# Editing a minibinder against tRNA-specific adenosine deaminase

Our starting design is a helical minibinder of 77 residues, and the modelling cannot say with confidence how it sits on its target, a tRNA-specific adenosine deaminase from Bacteroidota.

Target sequence: MNNSHEFYMKKALIEAERGATEDEVPVGAIVVHENIVIAKSYNLCIKLCDPTAHAEIQVITAACNYLQSRYLNECILYTTLEPCNMCSGAMYWAKLGHLVYGAEDRKKGFSQFKNNLIHPKTKITKGILQYESSLLLSDFFKKKRNLKEN

Starting sequence: MKLTPADVEYRLALGERLFREYMEMMGKALGKNPIRATILFKRYLRRKGLEEEVMPDNARYVSRLQSLLERIFEAAQ

Every structure and every outcome here is computed, not measured. Each variant is built on the best design so far, which we call the reference, and all edits are in the binder.

## Glutamine 66 to tyrosine

Gln66 lies in helix 4, with no partner we can assign. Would tyrosine compromise the binder's hold on the target?

Yes, the predicted hold weakens. Neither design is reliably placed, so contacts cannot tell us why.

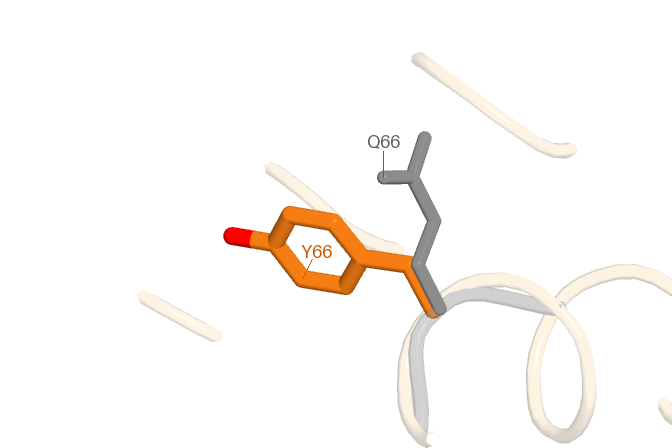
Glutamine 66 to tyrosine, with the old binder laid onto the new pose: old side chain gray, new orange, and target residues blue when close enough to draw, as none is here. Here and below, any dashes link polar atoms that lie close in one sampled model; only those that persist from model to model count as bonds in the text.

## Methionine 1 to serine, aspartate 57 to glutamate

Met1 and Asp57 are loop residues whose contacts are unknown. What does this pair of edits mean for binding?

Predicted binding is reduced. The placement stays uncertain, and we cannot separate the two effects.

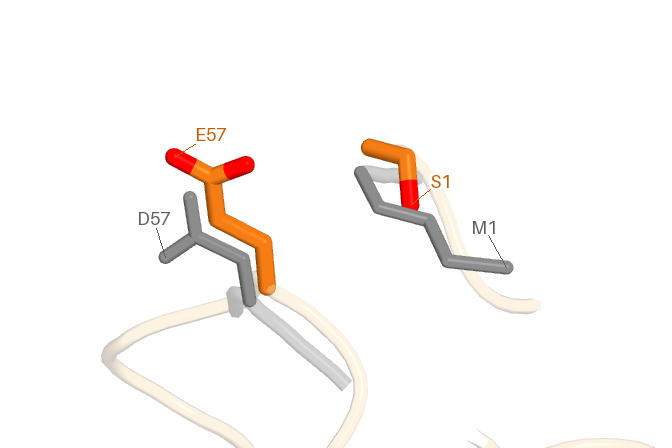
Methionine 1 to serine and aspartate 57 to glutamate, with the old binder laid onto the new pose and no target residue near enough to draw.

## Lysine 42 to isoleucine

Lys42, in helix 2, has no established partner. With isoleucine there, how well does the design bind?

Less well than before, the prediction says. Trading a charge for a branched hydrocarbon leaves the binder unsettled, with no contacts to explain the loss.

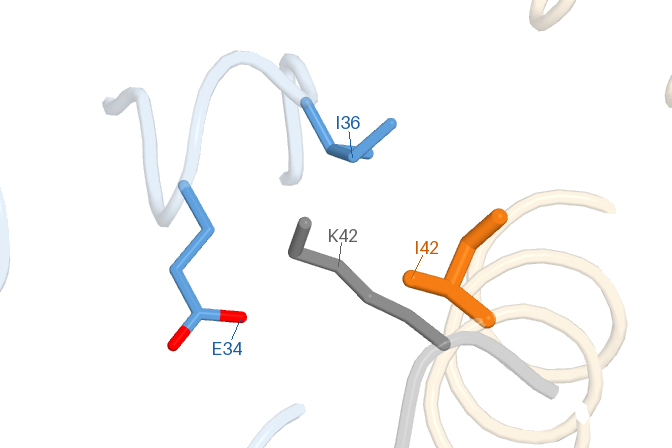
Lysine 42 to isoleucine, with target Glu34 and Ile36.

## Arginine 60 to glutamate

Arg60 sits in helix 4, its contacts also unresolved. Is glutamate likely to make the binder stickier?

Yes, it is predicted to be stickier, and this variant becomes the reference. The binder now has a credible placement, with Glu60 against target Phe7. The same target helix carries Lys11, so this neighbourhood may suit a negative charge better than a positive one.

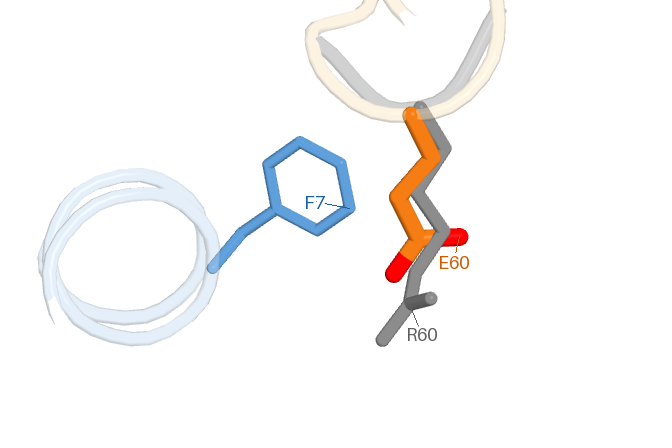
Arginine 60 to glutamate, with target Phe7.

## Glutamate 60 to methionine, glutamine 66 to valine

In helix 4, Glu60 rests on target Phe7, while Gln66 lies against target Ile36 and hydrogen-bonds to the backbone of Val37. Which binds more strongly, variant or reference?

The reference, by prediction. The variant loses its clear placement. Valine cannot make glutamine's side-chain hydrogen bond, but losing the charge at 60 could also matter.

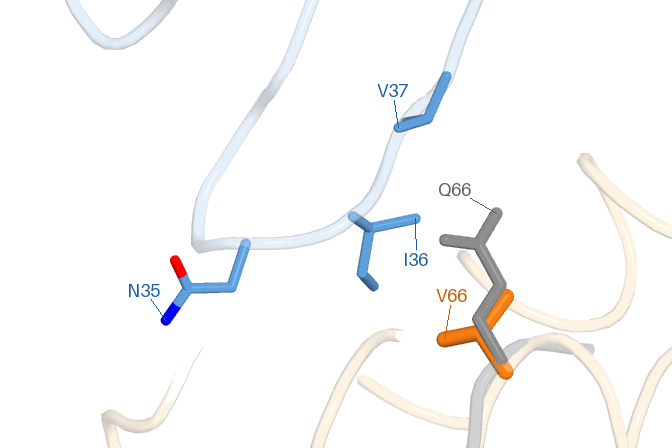
Glutamine 66 to valine, with target Asn35, Ile36 and Val37.

## Arginine 36 to phenylalanine, threonine 38 to glutamate

In helix 2, Arg36 hydrogen-bonds to the backbone of target Tyr66 and leans on Gln68, while Thr38 grazes target Ile36. Can we regard these edits as beneficial?

No, they are predicted to be very detrimental, and no dependable pose remains. Phenylalanine cannot donate arginine's hydrogen bond, and glutamate brings charge near a hydrophobic side chain. Either could be responsible.

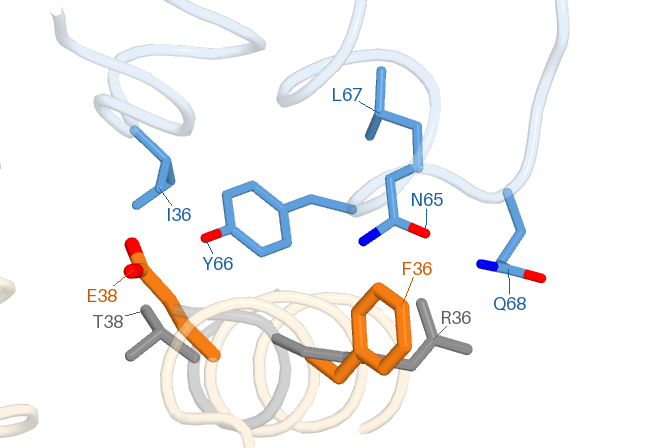
Arginine 36 to phenylalanine and threonine 38 to glutamate, laid onto the earlier pose, with target Ile36, Tyr66 and Gln68.

## Glutamate 51 to arginine, glutamine 66 to histidine

Glu51, in helix 3, lies near another negative charge, target Glu34. Gln66 meets target Ile36 and the Val37 backbone. Would these edits compromise the hold?

Yes, the computed hold is far weaker, and the placement becomes uncertain. Arginine looks attractive beside Glu34, but histidine may fail to reproduce glutamine's hydrogen bond. Neither edit is isolated.

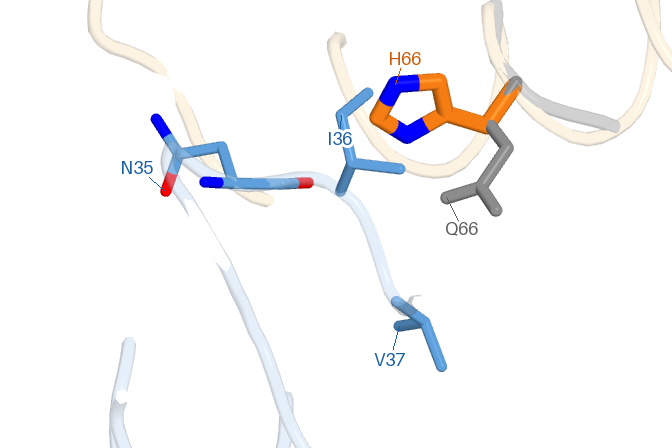
Glutamine 66 to histidine, laid onto the earlier pose, with target Asn35, Ile36 and Val37.

## Lysine 42 to arginine, glutamate 51 to glutamine

Lys42 lies against target Glu34 and Ile36, and Glu51 is near that same Glu34. What do these conservative edits do to binding?

Predicted binding falls sharply, and the pose is no longer reliable. Keeping a positive charge and removing a repulsion sounds harmless, so the earlier contacts do not explain this result.

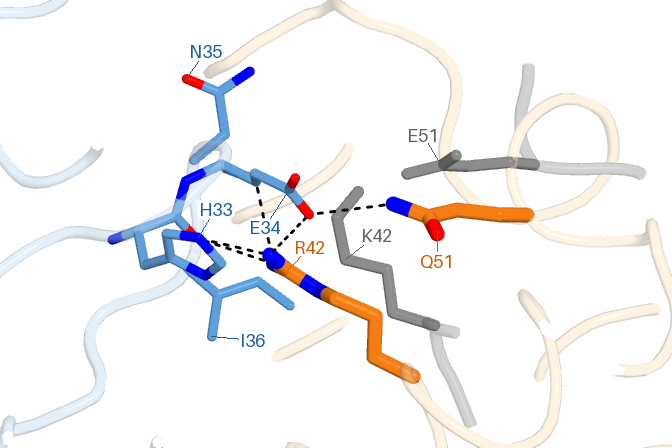
Lysine 42 to arginine and glutamate 51 to glutamine, with target His33, Glu34, Asn35 and Ile36.

## Serine 63 to aspartate

Ser63, in helix 4, touches target Phe7 and hydrogen-bonds to target Lys11. With aspartate there, how well does the design bind?

Far better than before, in the prediction, and we carry this variant forward as the reference. Asp63 nestles against both residues and forms a salt bridge with Lys11. Elsewhere, binder Asn33 gains a hydrogen bond to target Tyr66, binder Ile39 meets target Leu67, and binder Lys42 forms a salt bridge with target Glu34. Giving Lys11 a charged partner plausibly steadies the whole interface.

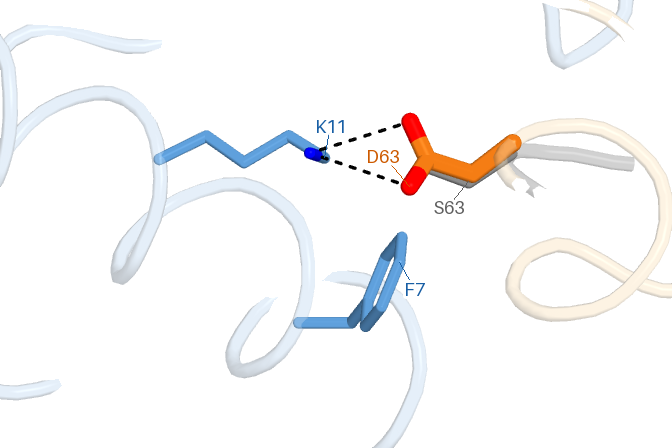
Serine 63 to aspartate, with target Phe7 and Lys11.

## Glutamate 51 to aspartate

Glu51 still sits near the like charge of target Glu34. Is a shorter acid likely to make the binder stickier?

No, it is predicted to be less sticky. Asp51 has no lasting target contact, while binder Lys42 gains a hydrogen bond to the Glu34 backbone. These changes do not account for the loss.

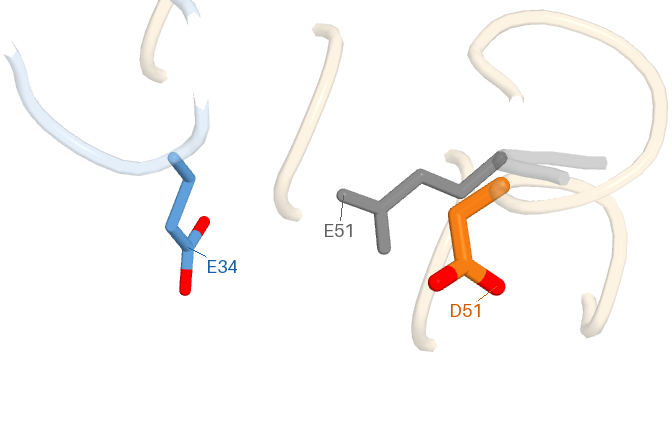
Glutamate 51 to aspartate, with target Glu34.

## Glutamate 60 to valine, aspartate 63 to isoleucine

Both acids touch target Phe7, and Asp63 also pairs with target Lys11. Which binds more strongly, this more hydrophobic variant or the reference?

The reference, by a wide predicted margin. The variant cannot be placed reliably. Losing the salt bridge is a likely contributor, although both new side chains are also beta-branched, a shape that can fit poorly in a helix.

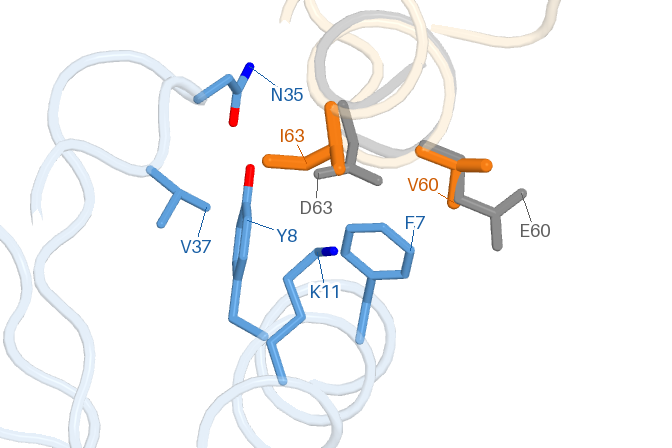
Glutamate 60 to valine and aspartate 63 to isoleucine, laid onto the earlier pose, with target Phe7, Tyr8 and Lys11.

## Glutamate 60 to glycine

Glu60 lays its side chain against target Phe7. Can we regard glycine as beneficial here?

No, it is computed to be detrimental. Gly60 only brushes Phe7. Removing the side chain gives up both packing and charge, and glycine may also loosen helix 4.

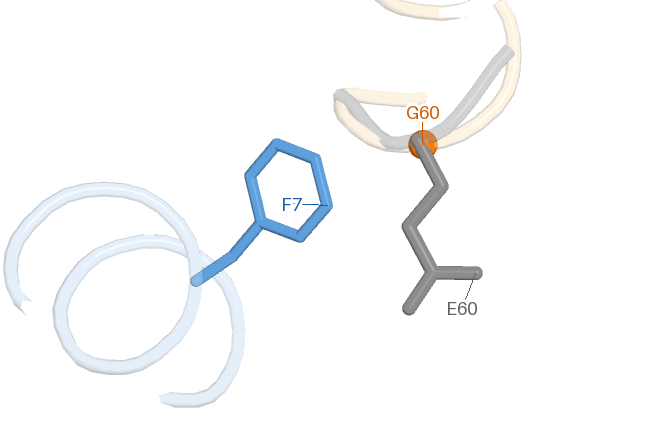
Glutamate 60 to glycine, with target Phe7.

## Aspartate 57 to glutamate

From its loop, Asp57 hydrogen-bonds to target Asn35. Would glutamate, this time alone, compromise the hold?

Yes, the modelled hold weakens. Glu57 keeps the hydrogen bond, but binder Ile39 loses contact with target Leu67. Perhaps making the same bond with a longer side chain shifts the binder.

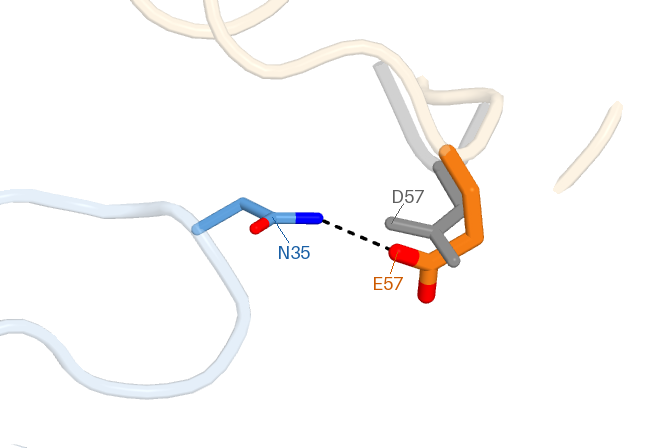
Aspartate 57 to glutamate, with target Asn35.

## Threonine 38 to isoleucine, methionine 55 to phenylalanine

Thr38 just skims target Ile36, and Met55, in a loop, has no consistent target partner. What follows for binding from these edits?

Predicted binding is enhanced, and both edits enter the reference. Phe55 now presses on Ile36, while binder Ile38 still only skims it. Binder Lys42 loses its packing against target Glu34 but keeps the salt bridge. The ring may help by covering hydrophobic surface, though neither edit is tested alone.

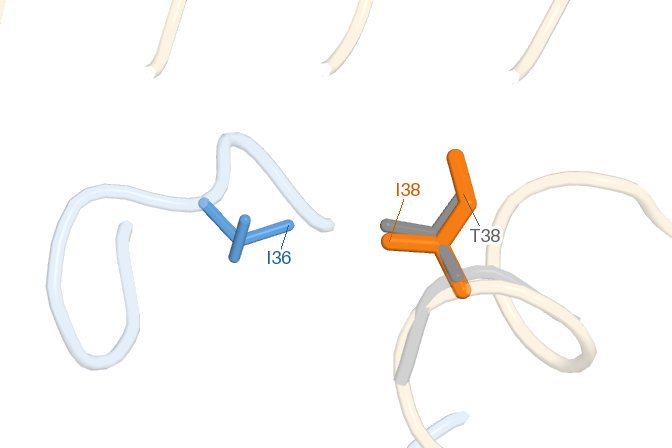
Threonine 38 to isoleucine, with target Ile36.

## Glutamate 9 to arginine, glutamate 74 to aspartate

Neither Glu9, in helix 1, nor Glu74, in helix 4, stays in contact with the target. After both edits, how well does the design bind?

About as well as before, by prediction, so the reference stands. Neither new residue engages the target, which probably explains why even a charge reversal is tolerated.

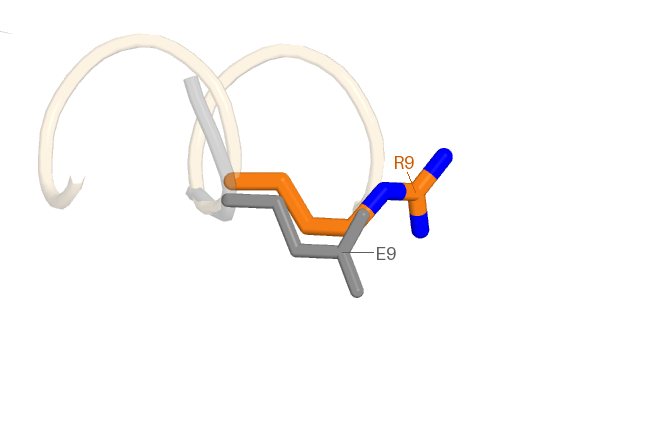
Glutamate 9 to arginine, with no target residue near enough to draw.

## Glutamate 74 to aspartate

Glu74 has no regular partner on the target. Is shortening it alone likely to make the binder stickier?

No, predicted binding is essentially unchanged, and we keep the reference. Asp74 finds no partner either, so its length presumably matters little.

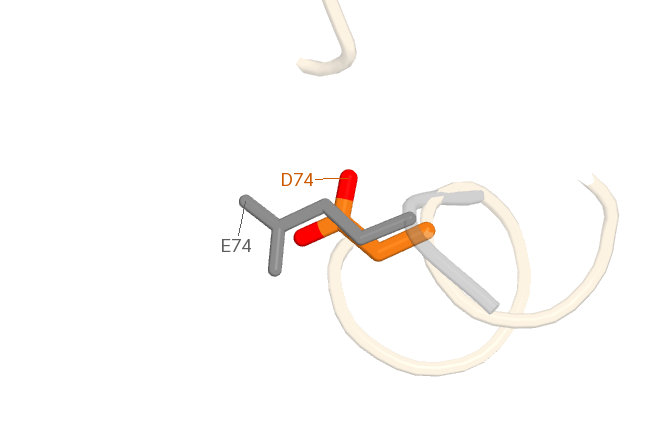
Glutamate 74 to aspartate, with no target residue in drawing range.

## Aspartate 7 to glutamate

Binder Asp7, in helix 1, makes no persistent target contact. Which binds more strongly, the glutamate variant or the reference?

Neither; they look equivalent in the modelling, and the reference stays. Glu7 keeps the charge and remains uninvolved, so the interface probably sees little difference.

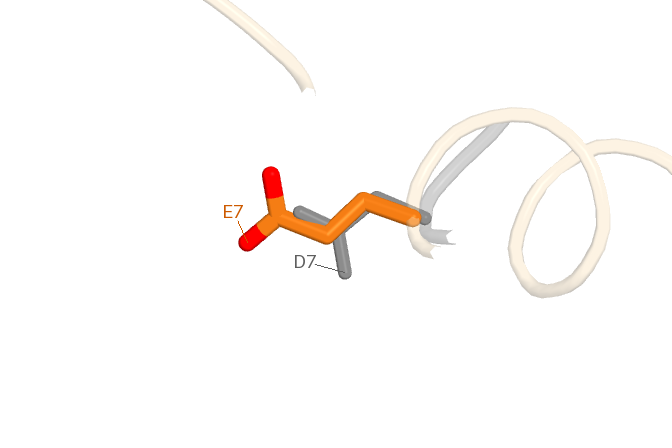
Aspartate 7 to glutamate, with no target residue close enough to show.

## Isoleucine 35 to phenylalanine, aspartate 63 to valine

Ile35, in helix 2, fits against target Ile38 and Tyr66. Asp63 touches target Phe7 and forms the salt bridge with Lys11. Can we regard these edits as beneficial?

No, they are predicted to be highly detrimental, leaving the placement in doubt. Valine cannot form the salt bridge, and phenylalanine may crowd the space that isoleucine fills. We cannot apportion the loss.

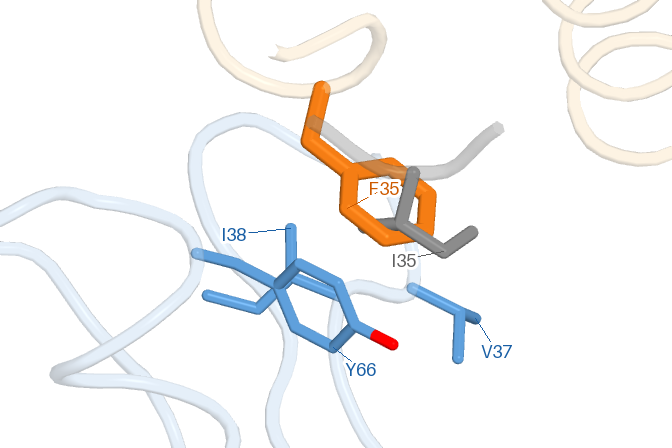
Isoleucine 35 to phenylalanine, with target Val37, Ile38 and Tyr66.

## The resulting design and its target

The best design carries four edits: arginine 60 to glutamate, serine 63 to aspartate, threonine 38 to isoleucine and methionine 55 to phenylalanine. It is predicted to bind far better than the start, through a confidently modelled interface.

Final sequence: MKLTPADVEYRLALGERLFREYMEMMGKALGKNPIRAIILFKRYLRRKGLEEEVFPDNAEYVDRLQSLLERIFEAAQ

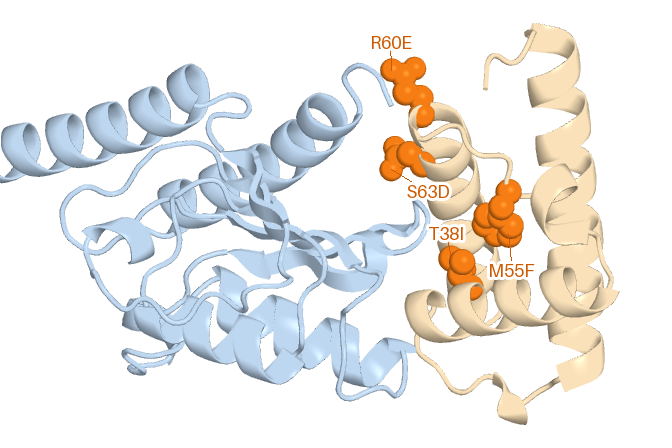
The whole final complex, with the target pale blue, the binder pale orange and the side chains that differ from the start as orange spheres.

So what does this target want? Around its Phe7 and Lys11, the predictions favor acids on binder helix 4: aspartate at 63 for the salt bridge, and glutamate at 60 to lie against the ring. Along that helix, Ala59 meets target Phe7 and Tyr8, Val62 meets target Asn35, and Gln66 hydrogen-bonds to the backbone of target Val37. In the preceding loop, aspartate at 57 is favored over glutamate as a partner for Asn35.

Over the target's Ile36, Ile38, Tyr66 and Leu67, the favored design lays hydrophobic side chains: Ile35, Ile39 and Phe55, the last introduced together with binder Ile38. Polar contacts border this patch. Binder Asn33 and Arg36 hydrogen-bond to target Tyr66, and binder Lys42 and Arg46 form salt bridges with target Glu34.

The predictions discourage arginine or glycine at 60, and shortening Glu51 despite its apparent repulsion. Variants that put hydrophobic residues at 60 or 63, or replace Arg36, Lys42 or Gln66, also fare worse, although most of that evidence comes from paired edits. The edits tried at binder positions 7, 9 and 74, outside the interface, offer no predicted gain.